User: The target is the hydrogenase expression/formation protein HupD from Rhodospirillales: MSILVLGLGNILLMDEGVGVRAMEAFDAAWSVPDHVSVVDGGTCGMDMLDLIASHKHLIAVDAVKTGAPPASLTVLRGDEVPAYFKGKLSPHQLGLSDLLASLRLQDEAPASVTVVGCVPMALGTGLMMSPEIEAVIPRMVTMIVEELARLGVIATPRN

The starting design is a 63-residue minibinder: SSKQKLEPRYSAIELGIDEDGDYYIILEDPKGKIKRFNLTKKMFEDFKEELESAGFPFKLVIN

Co-folded model of the target and the binder:
Amino acid sequence: MSILVLGLGNILLMDEGVGVRAMEAFDAAWSVPDHVSVVDGGTCGMDMLDLIASHKHLIAVDAVKTGAPPASLTVLRGDEVPAYFKGKLSPHQLGLSDLLASLRLQDEAPASVTVVGCVPMALGTGLMMSPEIEAVIPRMVTMIVEELARLGVIATPRN
Amino acid sequence: SSKQKLEPRYSAIELGIDEDGDYYIILEDPKGKIKRFNLTKKMFEDFKEELESAGFPFKLVIN
Repeated sequence: MSILVLGLGNILLMDEGVGVRAMEAFDAAWSVPDHVSVVDGGTCGMDMLDLIASHKHLIAVDAVKTGAPPASLTVLRGDEVPAYFKGKLSPHQLGLSDLLASLRLQDEAPASVTVVGCVPMALGTGLMMSPEIEAVIPRMVTMIVEELARLGVIATPRN
Repeated sequence: SSKQKLEPRYSAIELGIDEDGDYYIILEDPKGKIKRFNLTKKMFEDFKEELESAGFPFKLVIN
């Protein structure tokens, strides 16, 4: 069973990097079995389509626009994922939505897709996220751990 | 301070202009993992100001 934990966004753009930051924090605190890949989607050398298609399960970690207040967290699973993208016009979100739709047409879509999302506060050029978004990173990490557990994978704390 | 926030994530930062005239940033974490990004000129200037204002040491490379 192959699982991809994919951090999305851009760490050079303040809170738009929250998905990568949460993935990094998860990777720093937790060890995973060999069939789980933890990947920074902004710096991977592999075609994103091929990366996602090579895994049975996707956990995408990202900034999301849900209409909820900044720092709000959400988990989208199954039919919630395409429904969420149906109303999105953000250039950032259209890329993932288009990739998943393309894979579905090719019968190469992952068996499950989960989005672990955070509504951003500050946007723009910068290496630091807003304090409000930094504060929810630990909860996003536990959400990733919980989603792995739902897939039958036990992450273990690093020593 | 801004320096204190950057230190937990990065042990070294390099800003530069490469041989082709392209602006870049290199970020190294405490375990030696490196990320490289191409920048617009404006982003390069913004990051330079951010790092200088934060007092975070960085390497400046102009080729």

Where does it sit?

Advisor: Mostly on HupD's loops, around Ile11, Leu12, Thr43 and the stretch from Thr125 to Met128. The target's charged Arg21, Glu24, Asp40 and Glu134 also belong to the site. All structures and binding outcomes here are computed predictions, not experimental measurements.

User: What do Lys35Leu and Leu39Arg do to the binder?

Advisor: Lys35, on strand 3, forms salt bridges with target Glu24 and Asp40 and touches Thr43; loop residue Leu39 grazes target Leu12. The variant ranks far lower than the start, which remains the working design. No reliable pose emerges, so the loss of lysine's charge pairing is only a possible cause.

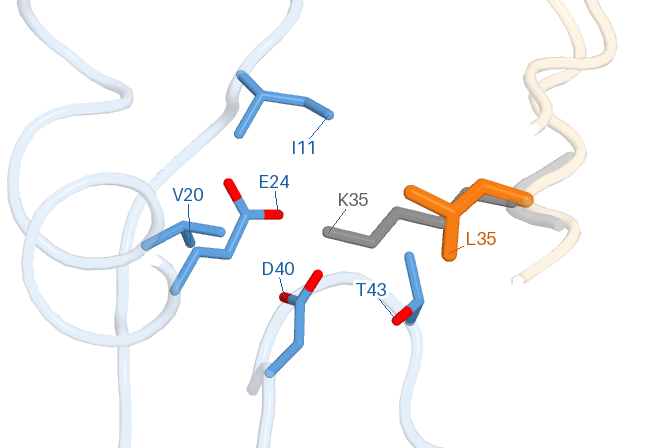
Lys35Leu is overlaid on the earlier pose near target Glu24, Asp40 and Thr43, with the old side chain gray, the new orange and target residues blue. Only one of the repeated predictions is pictured each time, with dashes for its possible hydrogen bonds; only those that persist from model to model count as bonds in the text.

User: What about Phe47Leu with Phe58Tyr?

Advisor: Phe47, on helix 2, rests against target Leu12, Thr125, Gly126 and Leu127, while loop residue Phe58 has no lasting contact. Predicted binding is improved, and both changes enter the working design. Leu47 keeps the same partners and Tyr58 gains none. Leucine may fit these loops more comfortably, though its effect is not isolated.

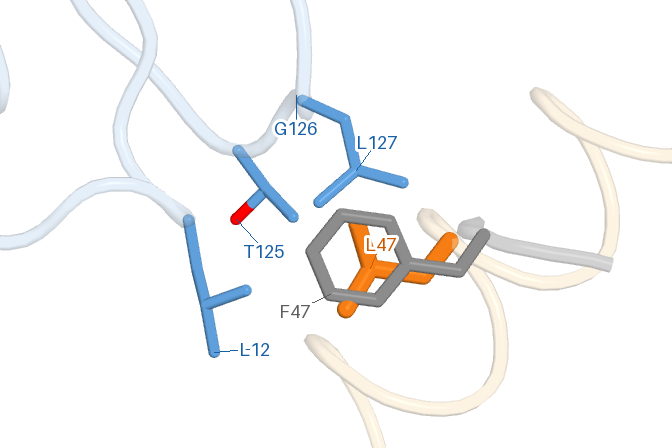
Phe47Leu is shown with target Leu12, Thr125, Gly126 and Leu127.

User: And Met43Arg with Leu51Arg?

Advisor: Both are on helix 2, where Met43 meets target Leu12 and Thr125, and Leu51 brushes target Leu127. This variant comes out far behind in the prediction. It cannot be placed with confidence, perhaps because long, charged side chains suit this hydrophobic patch poorly.

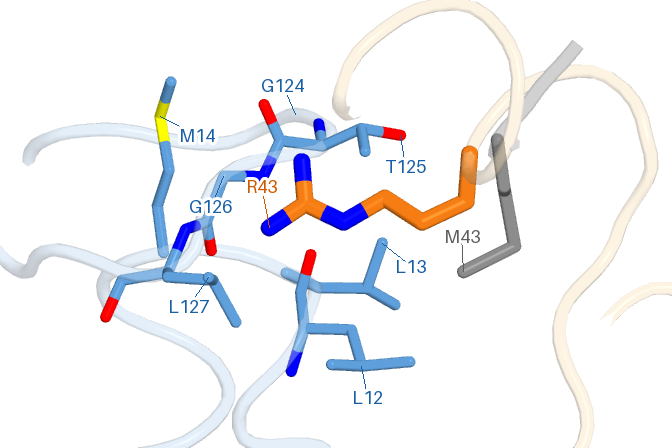
Met43Arg is overlaid on the earlier pose near target Leu12, Thr125 and Leu127.

User: How do Gln4Glu and Glu49Asp fare?

Advisor: Neither Gln4 on helix 1 nor Glu49 on helix 2 consistently touches HupD. Computed binding goes up, and both changes carry forward. The new residues also lack stable partners, so the contacts do not explain the gain.

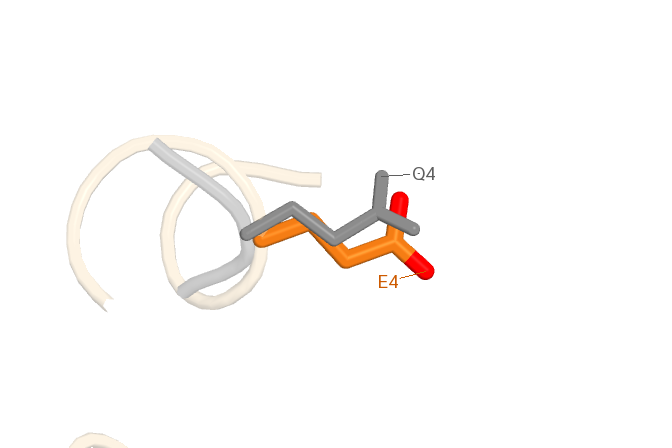
Gln4Glu is shown with no target residue close enough to draw.

User: What happens with Leu6Lys and Lys35His?

Advisor: Leu6, on helix 1, lies against target Leu127 and Met128; Lys35 pairs with target Glu24 and Asp40. Predicted binding is sharply reduced. Lys6 has no regular partner, and His35 only skims target Asp40 and Thr43. Target Met128 loses binder Ser2 and Lys5, though it gains Phe56. Lost packing and lost salt bridges probably both contribute.

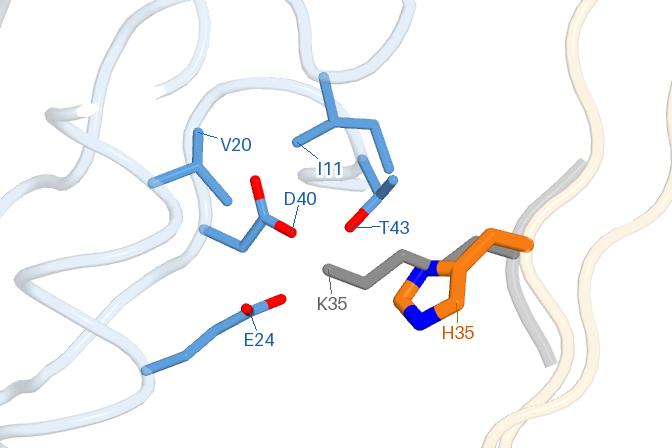
Lys35His is shown with target Glu24, Asp40 and Thr43.

User: What about Leu6Val with Glu50Leu?

Advisor: Leu6 contacts target Leu127 and Met128. Glu50, on helix 2, lies along target Gly126 to Met128 and hydrogen-bonds to the Leu127 backbone. The variant is far inferior by the score. Val6 loses contact, perhaps being too short, and Leu50, whose side chain cannot hydrogen-bond, retains only target Gly126.

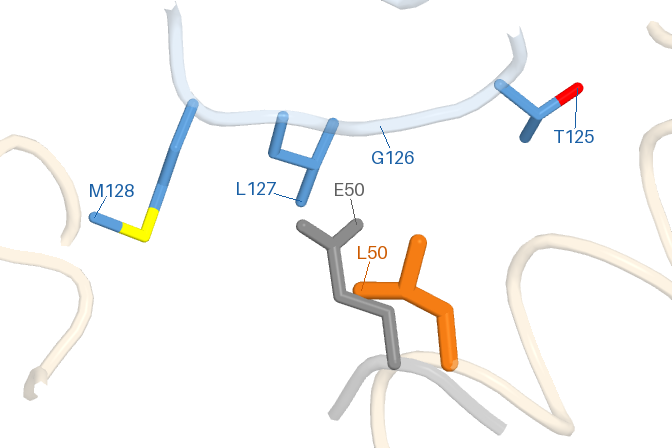
Glu50Leu appears beside target Thr125 through Met128.

User: And Tyr10Trp with Glu50Phe?

Advisor: Loop residue Tyr10 hydrogen-bonds to target Arg21, and Glu50 to the backbone of target Leu127. This pair ranks lower. Trp10 meets target Ile11 instead, and Phe50 still covers target Gly126 to Met128, but both hydrogen bonds disappear and helix 1 loses contacts. New packing elsewhere apparently does not compensate.

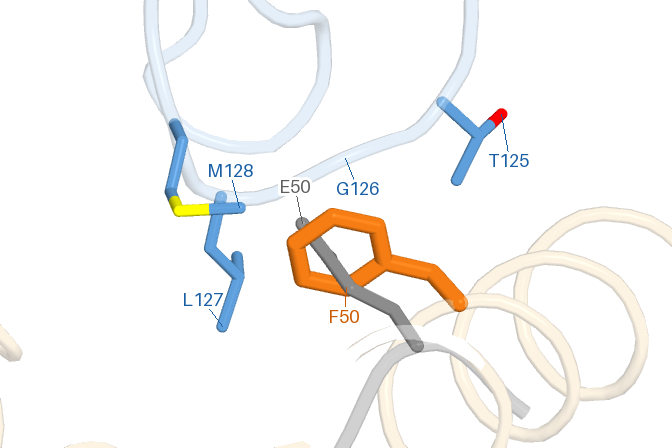
Glu50Phe appears beside target Thr125 through Met128.

User: What do Phe37Trp and Leu39Met do?

Advisor: Phe37, on strand 3, nestles against target Ile11, Leu12 and Thr43, while Leu39 just reaches target Leu12. Computed binding goes down. Trp37 keeps the two hydrophobic partners but loses target Thr43, and Met39 remains marginal. The larger ring may fit less well.

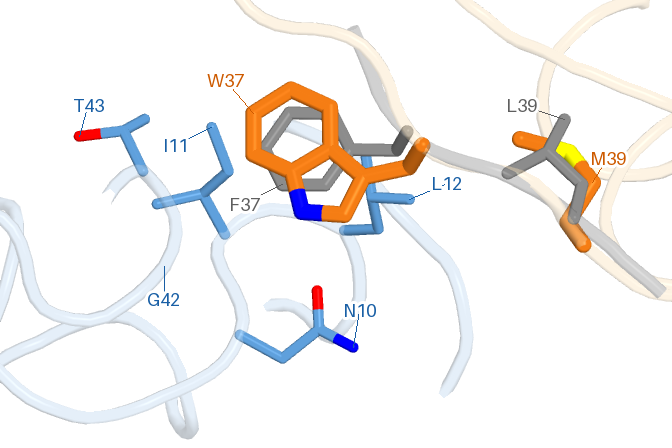
Phe37Trp and Leu39Met are shown with target Ile11, Leu12 and Thr43.

User: How about Ile13Asn with Leu47Gly?

Advisor: Ile13, on strand 1, grazes target Leu127; Leu47 spans target Leu12 and Thr125 to Leu127. The variant ranks far lower. It has no trustworthy pose. Glycine removes the side chain and tends to destabilize helices, so both packing and fold may suffer, with polar Asn13 possibly adding to the cost.

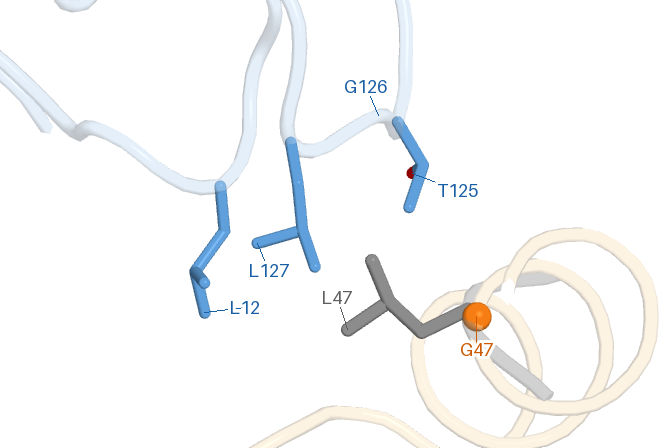
Leu47Gly is overlaid on the earlier pose near target Leu12 and Thr125 through Leu127.

User: What about Asp46Asn and Glu50Gln?

Advisor: Asp46, on helix 2, touches target Thr125, and Glu50 bonds to the backbone of target Leu127. The amides come out behind in the prediction. Asn46 keeps its contact, but Gln50 bonds to the backbone of target Thr125 instead and loses the packing along the loop. A carboxylate may hold the original arrangement better.

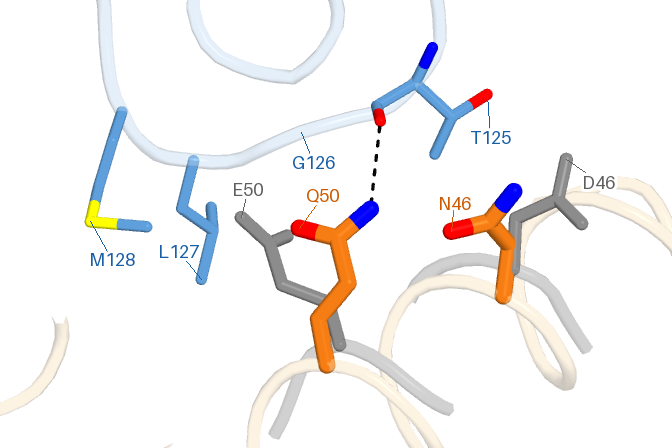
Glu50Gln and Asp46Asn appear beside target Thr125 through Met128.

User: And Phe37Met with Leu47Met?

Advisor: Phe37 covers target Ile11, Leu12 and Thr43; Leu47 covers target Leu12 and Thr125 to Leu127. Predicted binding is greatly reduced. Met37 keeps its partners, but Met47 loses target Thr125 and Gly126, and binder Glu50 loses packing too. Flexible methionines may define the surface less firmly than a ring and a branched chain.

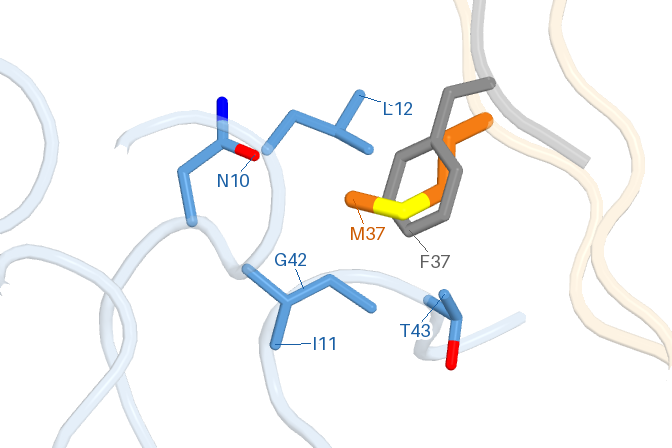
Phe37Met is shown with target Ile11, Leu12 and Thr43.

User: How do Ile13Lys and Met43Glu fare?

Advisor: Ile13 lightly contacts target Leu127, and Met43 leans on target Leu12 and Thr125. By the score, this variant is far inferior. Its pose is uncertain. Both charges at binder position 43 fare poorly, suggesting a nonpolar preference, although each comes with another hydrophobic residue turned charged.

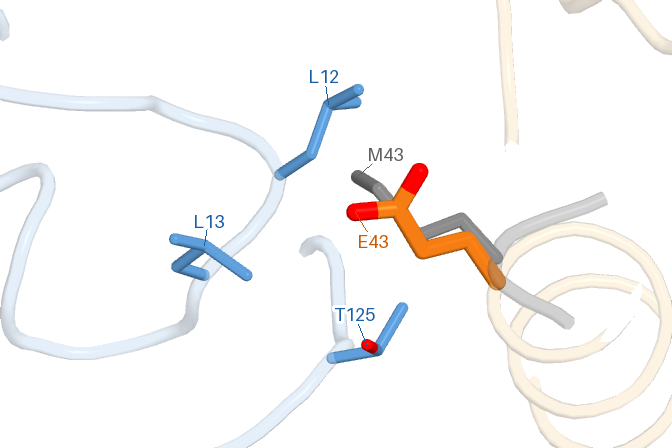
Met43Glu is shown with target Leu12, Leu13 and Thr125.

User: What about Pro8Lys with Tyr10Asn?

Advisor: Pro8, in helix 1, has no persistent contact, while Tyr10 hydrogen-bonds to target Arg21. The variant ranks higher and becomes the working design. Lys8 just reaches target Glu134, Asn10 has no stable partner, and binder Lys35 now lies near the like-charged target Arg21. These contacts hardly explain the gain; replacing proline may steady the helix.

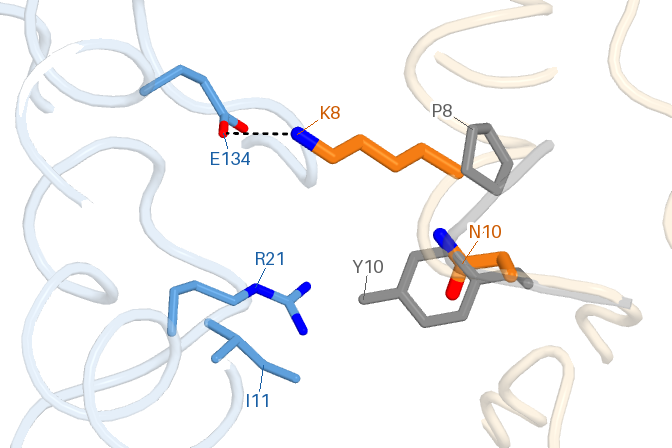
Tyr10Asn and Pro8Lys are shown with target Ile11, Arg21 and Glu134.

User: And Ser2Val with Phe37His?

Advisor: Ser2, on helix 1, touches target Met128, and Phe37 sits against target Ile11, Leu12 and Thr43. Computed binding goes down. Val2 loses contact, and His37 retains only target Leu12. A smaller, more polar ring probably covers this patch less well, though either change could be responsible.

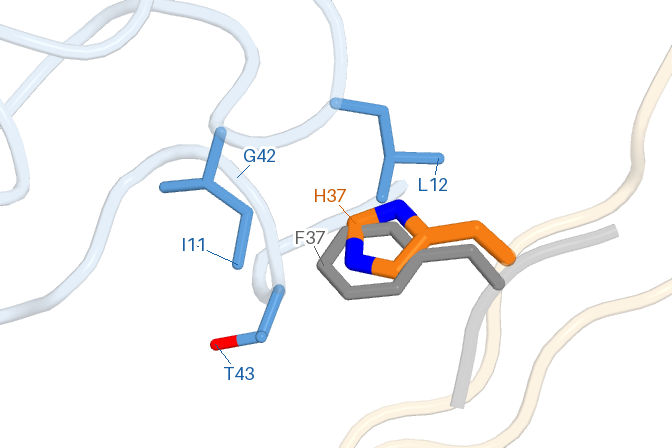
Phe37His is shown with target Ile11, Leu12 and Thr43.

User: What do Lys5Glu and Lys31Ile do?

Advisor: Lys5, on helix 1, rests on target Met128; loop residue Lys31 brushes target Ala28. Predicted binding is essentially unchanged, so the working design stays. Glu5 keeps the contact despite nearing the like-charged target Glu134, and Ile31 has no lasting partner. Packing at position 5 may depend little on charge.

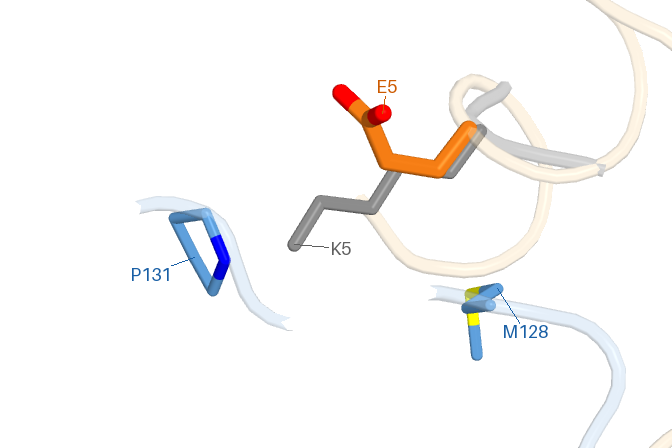
Lys5Glu is shown with target Met128 and Pro131.

User: How about Leu6Val with Leu51Asn?

Advisor: Leu6 lies against target Leu127 and Met128, and Leu51 skims target Leu127. The pair comes out far behind in the prediction. Neither new residue holds a contact, and the binder shifts, forming polar contacts elsewhere while its Ser2 and Lys5 leave target Met128. The leucines may help seat the helices on this loop.

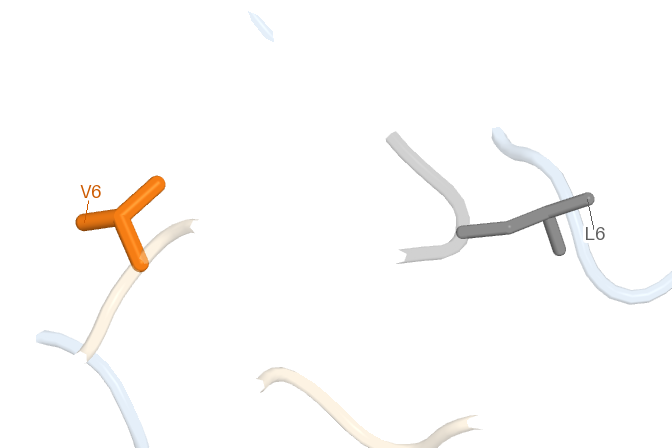
Leu6Val is shown with the old binder overlaid on the new pose and no target residue close enough to draw.

User: And Asp46Tyr with Leu47Phe?

Advisor: Asp46 touches target Thr125, and Leu47 lies along target Thr125 to Leu127. Computed binding goes down steeply. The pose moves, and neither new ring makes consistent contact. Since the starting design accommodates Phe47, the cause may be Tyr46 or the two bulky rings together.

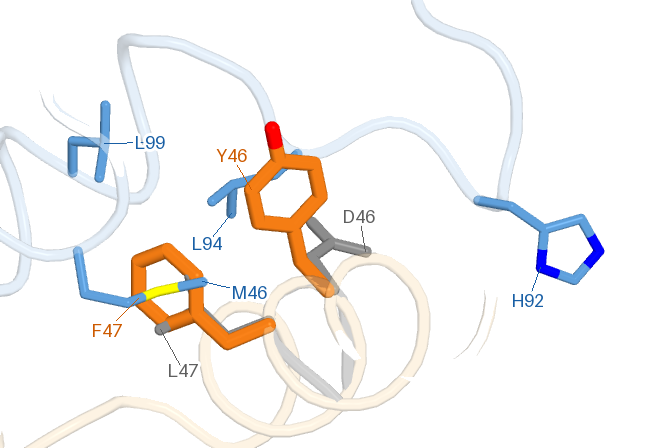
Leu47Phe and Asp46Tyr are shown near target Met46, His92, Leu94 and Leu99, with the old binder overlaid on the new pose.

User: Which design ranks highest overall?

Advisor: The one carrying Gln4Glu, Pro8Lys, Tyr10Asn, Phe47Leu, Glu49Asp and Phe58Tyr. It ranks far higher than the start and has a confidently predicted interface: SSKEKLEKRNSAIELGIDEDGDYYIILEDPKGKIKRFNLTKKMFEDLKDELESAGFPYKLVIN

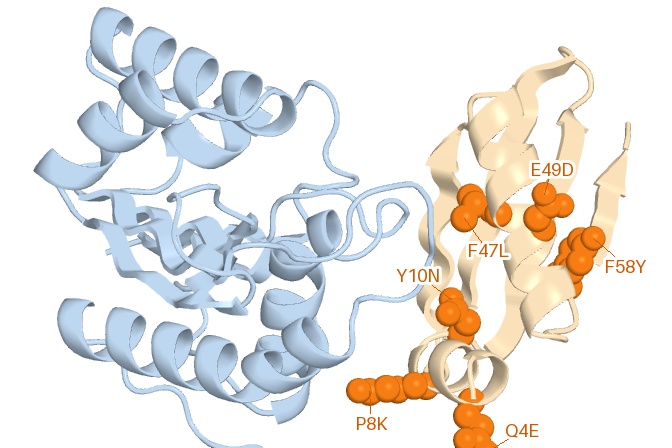
The final complex is shown with the target pale blue, the binder pale orange and side chains that differ from the start as orange spheres.

User: What does this target want from a binder?

Advisor: The predictions favor well-fitted hydrophobic side chains over its loops: binder Phe37 on target Ile11, Leu12 and Thr43, Met43 on target Leu12 and Thr125, Leu47 along target Thr125 to Leu127, and Leu6 on target Leu127 and Met128. Binder Ile25 and Leu27 add packing, and Arg9 pairs with target Glu134, though no variant tests these.

They also favor polar anchors: binder Lys35 bridging target Glu24 and Asp40, and binder Glu50 bonding to the backbone of target Leu127. The hydrogen bond from binder position 10 appears dispensable.

Because changes come in pairs, individual preferences remain inferences. On the binder, the predictions argue against charge at 43, polar residues at 13 and 51, valine or lysine at 6, glycine or methionine at 47, paired rings at 46 and 47, and replacing Lys35, Phe37 or Glu50.